Client: Which surface of the target does this nanobody cover? The target is small ribosomal subunit protein eS24, from the TACK group.

Target sequence: MMLMQYQVKVLRDVENKVLNRRELILRIHHANTRTPTRAEVRELASSMFSAPQNLIVVRSLKTITGTNVTEAHVHIYRDEKTLEEVEPKHVKIRNFGKREEEKEEGKRAEKKGRK

Starting nanobody: QVQLVETGGGLVQPGGSLRLSCTASGFTFSLANMRWVRQAPGKGLEWLSGISFYRGSTTYADSVKGRFTISRDNAKNTLYLQMNSLQPDDTAVYFCAATTFRRLGPNEYLPQRDYWGQGTQVTVSS

Structure prediction before any mutation:
Amino acid sequence: MMLMQYQVKVLRDVENKVLNRRELILRIHHANTRTPTRAEVRELASSMFSAPQNLIVVRSLKTITGTNVTEAHVHIYRDEKTLEEVEPKHVKIRNFGKREEEKEEGKRAEKKGRK
Amino acid sequence: QVQLVETGGGLVQPGGSLRLSCTASGFTFSLANMRWVRQAPGKGLEWLSGISFYRGSTTYADSVKGRFTISRDNAKNTLYLQMNSLQPDDTAVYFCAATTFRRLGPNEYLPQRDYWGQGTQVTVSS
Repeated sequence: MMLMQYQVKVLRDVENKVLNRRELILRIHHANTRTPTRAEVRELASSMFSAPQNLIVVRSLKTITGTNVTEAHVHIYRDEKTLEEVEPKHVKIRNFGKREEEKEEGKRAEKKGRK
Repeated sequence: QVQLVETGGGLVQPGGSLRLSCTASGFTFSLANMRWVRQAPGKGLEWLSGISFYRGSTTYADSVKGRFTISRDNAKNTLYLQMNSLQPDDTAVYFCAATTFRRLGPNEYLPQRDYWGQGTQVTVSS
């Protein structure tokens, strides 16, 4: 239902062979007054590019002031392993929240920092 | 009137193969993103694979990557799923689903509606 409110223009679509991911720049025109969330952009990209949401990361999301237009920089990965290895931790947190692996990794890094 | 009709299900032994077909009518197939979703007995829906009308890109769930291949034939309005190395855990009802789009201009699209087929049973057992 929410997808029916967003027009999507693909401004850039490239394969990054070094990082093994697809990199997209989308222009999203939203008819309602609400700026799309990262979760909504992942859902839209999932529908538009036929990819599961857990392989999609919103790198940046910027609404043009005074408009109903949002520009999204989106990464689509081929598998979770590559996403976990390549995408920065803070970006993963913004998209998915803290997970047990990310929480555990942070605890290990904190312990190593005491040395 | 929109129809999605899955065929090709059946009983197969472990390690076997099946090819599912989904024939579409009632919408512009070439402007539809197609996907396969399954539901095992007593479980929720599991997305398996999708194929985009935009540049024909394909994606797969980790559970089926390397074993399943999605493809489409726009001239026949037909979506396919080639399933190899089938195991008992693949036993499910397999659904075809579509998200249709309207083209507003070059590289500019508006999603319209979701449609679902009735599903076809796949059973993998000795």

Consultant: It covers the target's helix end and loop from Ser47 to Pro52, plus strand residues Gln7 to Val10, Asp13 and Arg22. The binder's CDR2 spans both regions, while CDR3 pairs with the strand backbone. Numbering is sequential along each chain, without an antibody scheme. All structures and binding effects here are computed predictions, not experimental findings.

Client: The first trial is R55T. Binder Arg55, in CDR2, forms a salt bridge with target Asp13, rests against it and hydrogen-bonds to its backbone. Before I order this mutation, does it hurt binding?

Consultant: Yes, predicted binding suffers badly. No reliable bound arrangement emerges, probably because threonine has neither the charge nor the reach to hold Asp13. The starting design remains the reference, our best so far.

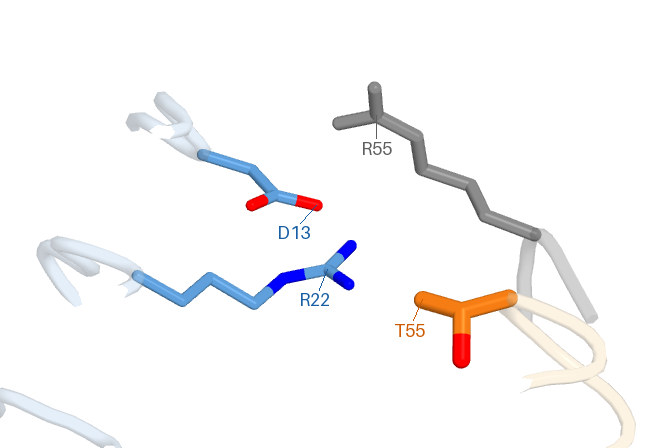
R55T is shown with Asp13 and Arg22, the old side chain in gray, the new in orange and target residues in blue. Throughout, dashed lines are the polar contacts of just the one model drawn; the text goes by what most predictions agree on, which may be fewer bonds.

Client: Binder Asn107, in CDR3, shares a backbone-to-backbone hydrogen bond with target Val10. Would the N107D variant bind weaker than the reference, or stronger?

Consultant: Stronger, by prediction, so it becomes the reference. The backbone bond persists, while binder Arg113 loses contact with target Met4. The negative charge may suit nearby target Lys9, though no new contact explains the gain.

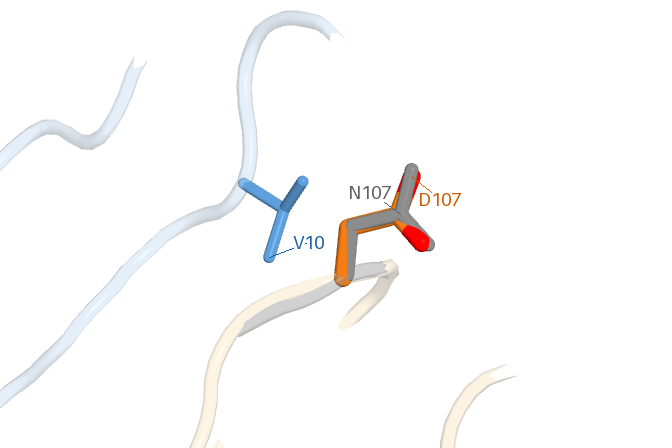
N107D is shown with target Val10.

Client: Binder Asp114, in CDR3, has no stable contact with the target. Does D114E compromise recognition?

Consultant: No, modelled recognition is essentially unaffected. Glutamate keeps the charge and likewise finds no lasting partner, which may be why the extra length matters little. The reference keeps Asp114.

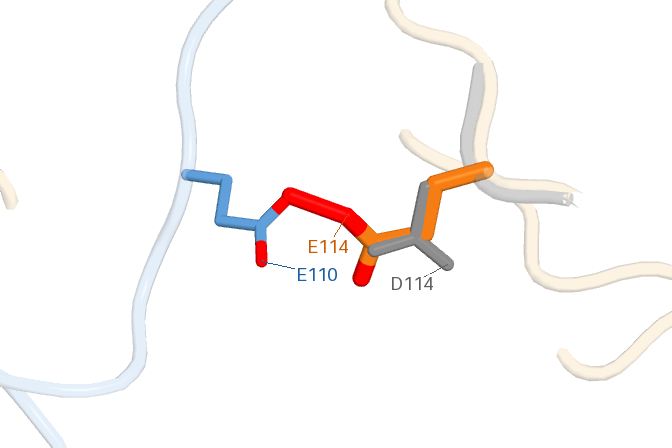
D114E is shown with target Glu110, the old binder overlaid on the new pose.

Client: Binder Phe101, in CDR3, lies against target Met48. Does F101V reduce binding?

Consultant: No, predicted binding holds, though the mutation is not carried forward. Valine makes no stable contact, and binder Tyr54 also loses Met48. Meanwhile binder Asn33 and Trp47 gain packing against target Met48 and Ala51, respectively, and binder Asp62 nears the like-charged target Glu80. These shifts may roughly cancel.

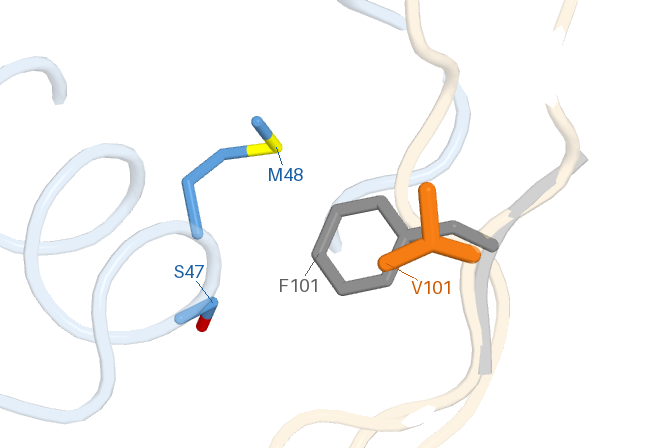
F101V is shown with target Ser47 and Met48.

Client: Binder Ser57, in CDR2, hydrogen-bonds to target Arg22. What does S57T do to binding?

Consultant: It weakens predicted binding, so serine stays. Threonine keeps the hydrogen bond and adds packing against Arg22, so the contacts don't explain the loss. An extra contact need not make a better design.

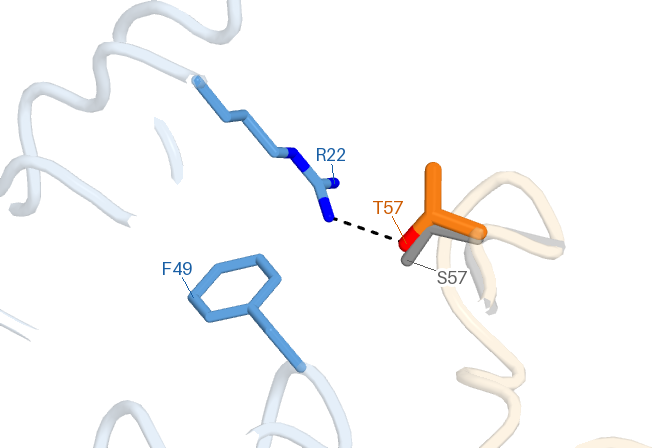
S57T is shown with target Arg22 and Phe49.

Client: Binder Pro106, in CDR3, only grazes target Lys9. Explain what P106N does to binding.

Consultant: It impairs computed binding. Asparagine still grazes Lys9, but binder Pro111 loses target Leu3, and binder Asp62 approaches target Glu80. Proline's ring restricts the backbone, so replacing it may loosen the loop.

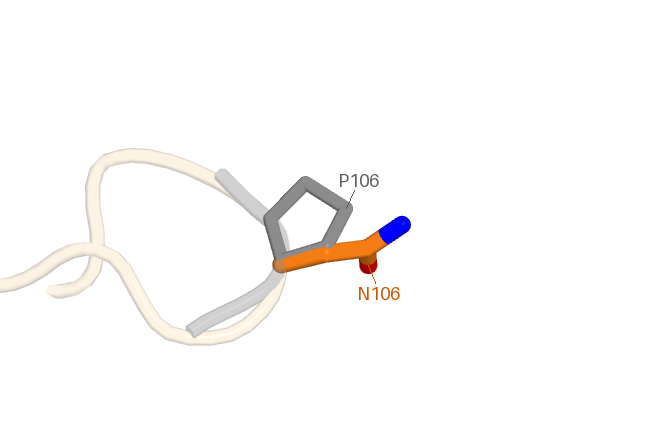
P106N is shown, with no target residue close enough to draw.

Client: Binder Arg113, in CDR3, has no lasting target contact in the reference. Before I put R113G on the order sheet, does it hurt binding?

Consultant: No, it is actually predicted to help, and the reference becomes N107D/R113G. Glycine only brushes target Met4. The benefit may come from shedding a bulky, charged side chain or from letting the backbone turn more freely.

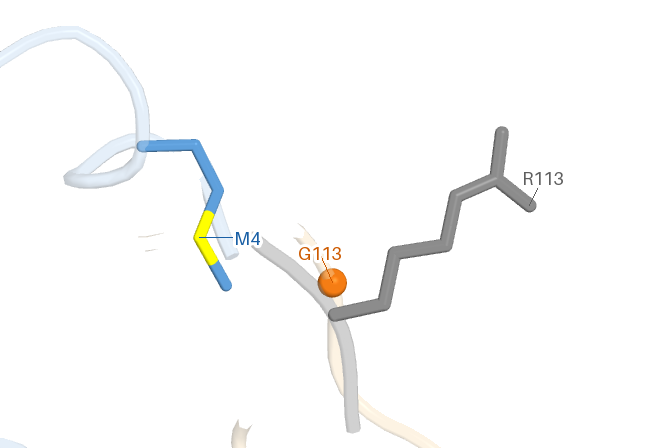
R113G is shown with target Met4.

Client: R55Y replaces the binder arginine that pairs with target Asp13. Would this variant bind weaker than the reference, or stronger?

Consultant: Much weaker, the prediction says, with no trustworthy placement on the target. Tyrosine is large and can donate a hydrogen bond, yet fares like threonine. That points to the positive charge both lack.

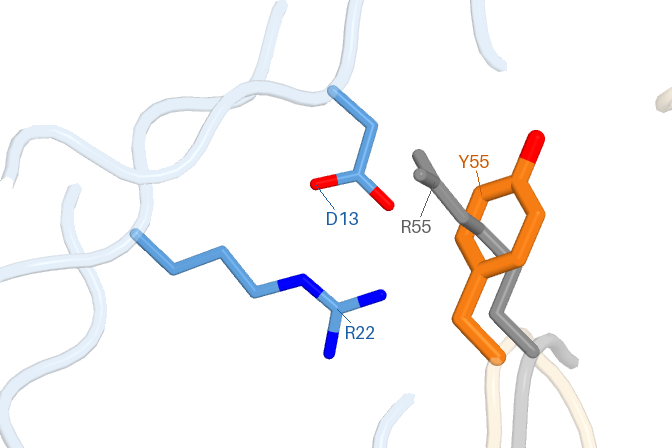
R55Y is shown with target Asp13 and Arg22.

Client: Binder Gln112, in CDR3, makes glancing contact with target Met4. Does Q112E compromise recognition?

Consultant: Yes, predicted recognition is compromised. Glutamate touches Met4 just as lightly, so the contacts offer no explanation. Possibly a charge is less welcome than a neutral amide beside that nonpolar side chain.

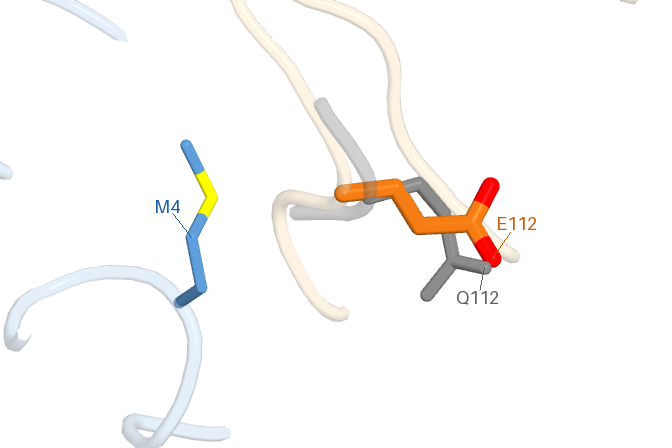
Q112E is shown with target Met4.

Client: Binder Gly113 now brushes target Met4. Does G113Y reduce binding?

Consultant: Yes, it sharply reduces modelled binding, so glycine stays. Tyrosine finds no stable target contact. With both arginine and tyrosine trailing glycine, this position seems to favor smallness or backbone freedom.

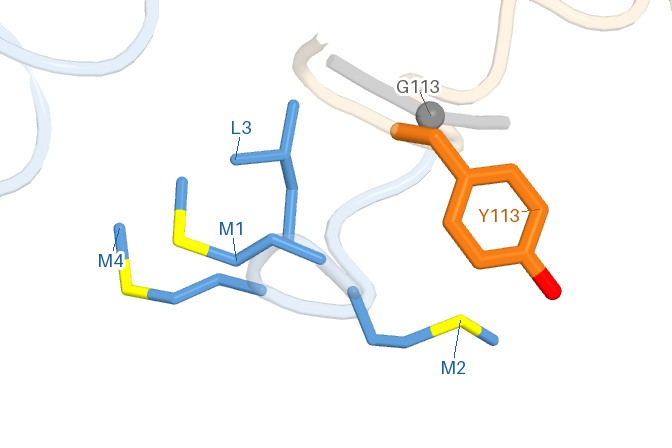
G113Y is shown with target Met1, Met2, Leu3 and Met4.

Client: Binder Ser52, in CDR2, hydrogen-bonds to the backbone of target Met48 and sits against Phe49. What does S52N do to binding?

Consultant: It greatly weakens predicted binding and leaves no dependable complex to inspect. Asparagine can form hydrogen bonds too, but its larger amide probably cannot fit where the serine hydroxyl does.

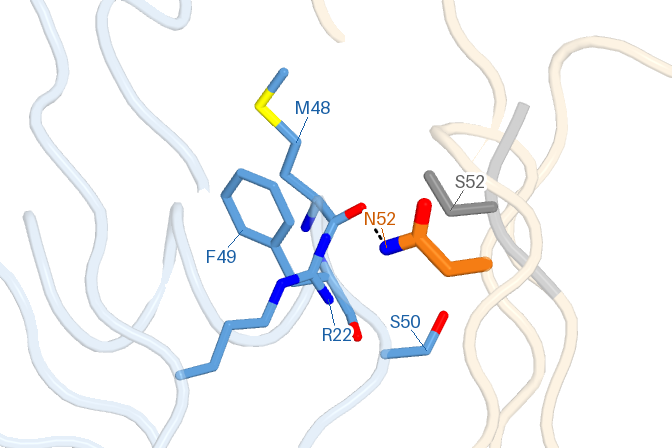
S52N is shown with target Arg22, Met48, Phe49 and Ser50.

Client: In the current reference, the backbone of binder Pro106 hydrogen-bonds to target Lys9. Explain what P106L does to binding.

Consultant: It is expected to impair binding. Leucine retains that bond, but binder Tyr54 loses its packing against target Met48. A polar and a nonpolar replacement have both fallen short, suggesting that proline's value lies in shaping the loop.

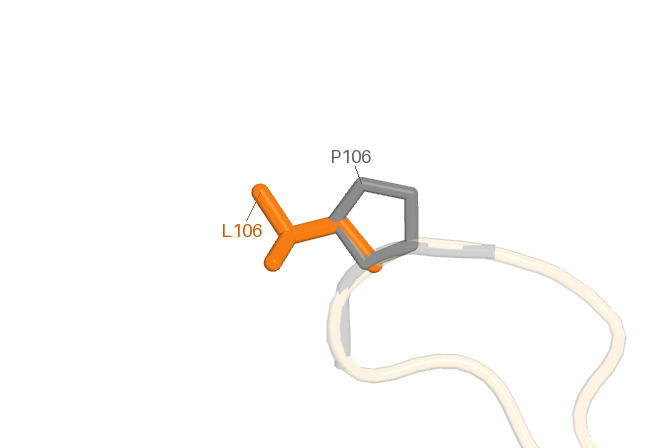
P106L is shown, with no target residue near enough to appear.

Client: S52T changes the binder serine that meets target Met48 and Phe49. Before I order it, tell me: does it hurt binding?

Consultant: Yes, computed binding suffers severely, and the binder's placement becomes uncertain. Threonine keeps a hydroxyl, so the likely trouble is its added methyl group crowding a close approach to the target backbone.

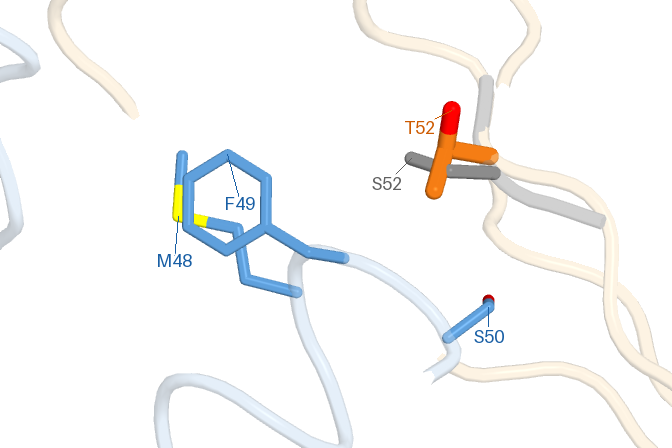
S52T is shown with target Met48, Phe49 and Ser50.

Client: Binder Tyr54, in CDR2, nestles against target Val10, Met48 and Phe49. Would Y54N bind weaker than the reference, or stronger?

Consultant: Far weaker, according to the prediction, with no convincing bound structure. The aromatic ring spans a hydrophobic patch between strand and helix, which a short, polar asparagine presumably cannot cover.

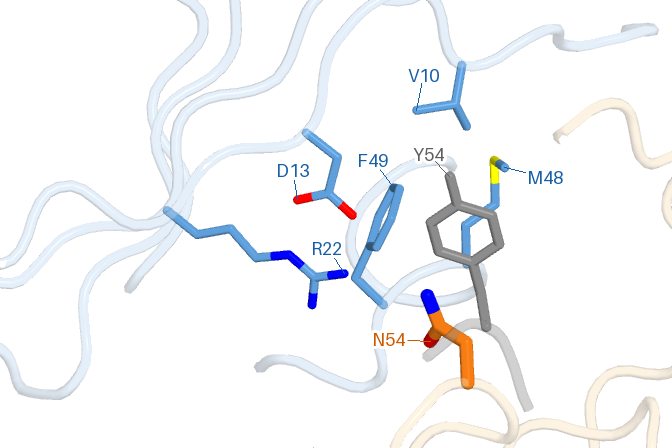
Y54N is shown with target Val10, Asp13, Arg22, Met48 and Phe49.

Client: Binder Phe53, also in CDR2, only skims target Met48 in the reference. Does F53Y compromise recognition?

Consultant: Yes, modelled recognition is heavily compromised, and no reliable pose results. So light a contact doesn't explain so large a loss. The added hydroxyl might clash or disturb the shape of CDR2.

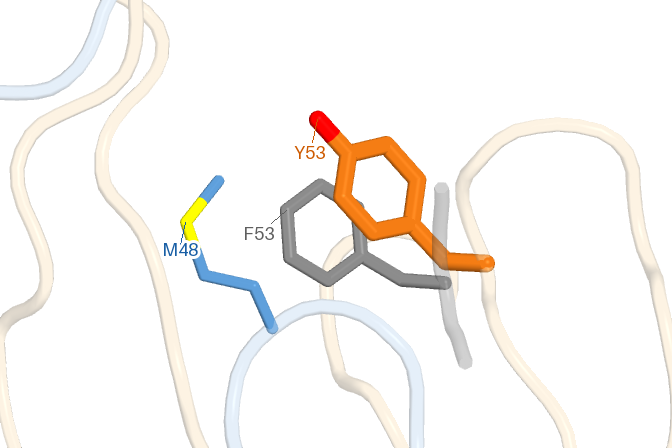
F53Y is shown with target Met48.

Client: Binder Asp107 pairs its backbone with that of target Val10. Does D107G reduce binding?

Consultant: Yes, predicted binding falls steeply, with no well-defined complex. Glycine has the backbone atoms for that bond, but its flexibility may destabilize the strand pairing. It also removes the charge that may give aspartate its edge over asparagine.

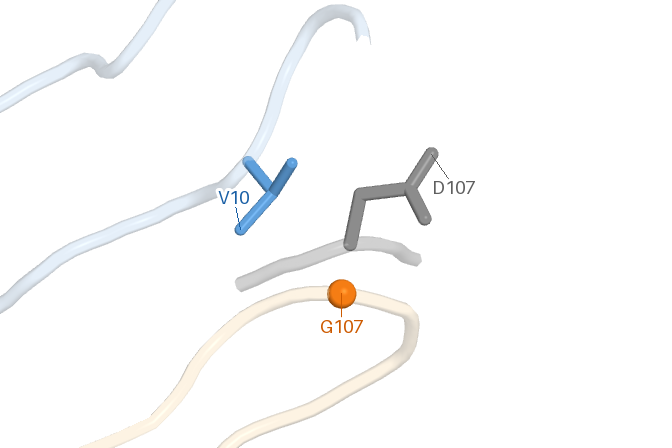
D107G is shown with target Val10.

Client: Binder Ser52 still bonds to the backbone of target Met48 and contacts Phe49. What does S52V do to binding?

Consultant: It drastically weakens computed binding, leaving the pose unresolved. Valine adds a branch and removes the hydroxyl. Like asparagine and threonine it is larger than serine, so limited room is the simplest inference for all three.

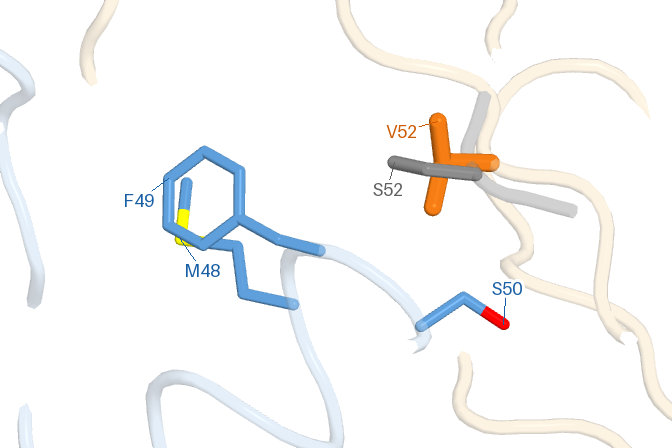
S52V is shown with target Met48, Phe49 and Ser50.

Client: Binder Asn33, in CDR1, hydrogen-bonds to the backbones of target Ser47 and Met48. Explain what N33S does to binding.

Consultant: It greatly enhances predicted binding and joins the reference. Serine gives up the Ser47 bond, keeps the Met48 bond and packs against that residue. The backbone of binder Met34 now hydrogen-bonds to target Ser50, while binder Trp47 gains contact with Ser50 and binder Thr99 with target Ser47. The shorter side chain probably lets the surfaces settle closer.

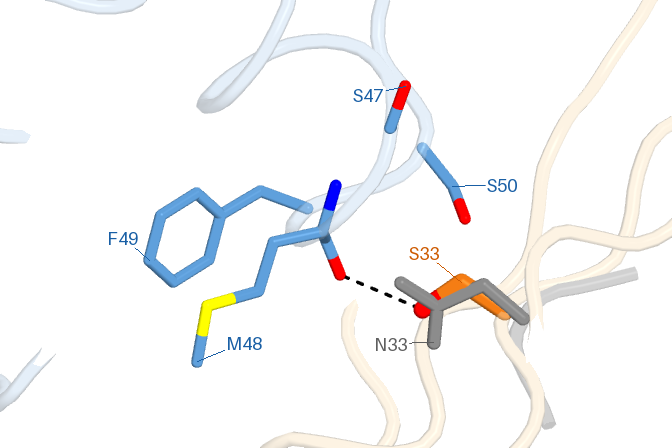
N33S is shown with target Ser47, Met48, Phe49 and Ser50.

Client: Which design is best overall?

Consultant: N33S/N107D/R113G, which is predicted to bind far better than the starting nanobody and has a confidently modelled interface.

Final sequence: QVQLVETGGGLVQPGGSLRLSCTASGFTFSLASMRWVRQAPGKGLEWLSGISFYRGSTTYADSVKGRFTISRDNAKNTLYLQMNSLQPDDTAVYFCAATTFRRLGPDEYLPQGDYWGQGTQVTVSS

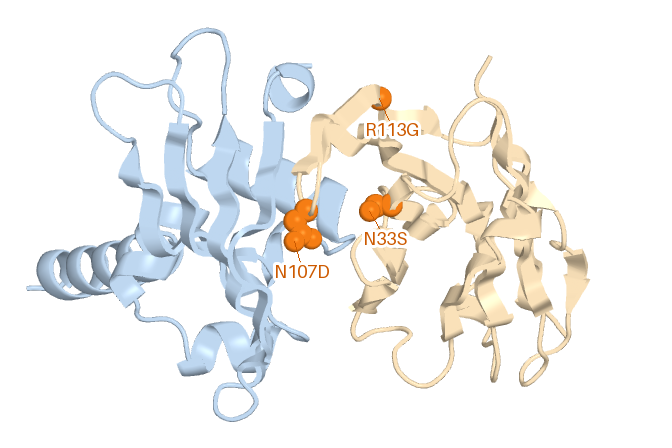
The whole final complex is shown with the target in pale blue, the binder in pale orange and the side chains changed from the start as orange spheres.

Client: What does this target want from a binder?

Consultant: The predictions favor small hydrogen-bonding side chains against the target backbone at Met48, namely serine at binder positions 33 and 52. They favor aromatic Tyr54 over the target's Val10, Met48 and Phe49, and positive Arg55 opposite target Asp13. Binder Phe53 and Ser57 are best left alone, since even an added hydroxyl or methyl costs predicted binding.

In CDR3, binder Asp107 and Tyr109 pair with the backbones of target Val10 and Val8, and the predictions prefer that loop with rigid Pro106, neutral Gln112 and tiny Gly113. Binder positions 101 and 114 each tolerate the one replacement tried. The changes they discourage most are enlarging Ser52, putting tyrosine at 53 or 113, losing the ring at 54 or the charge at 55, and placing glycine in the paired strand at 107.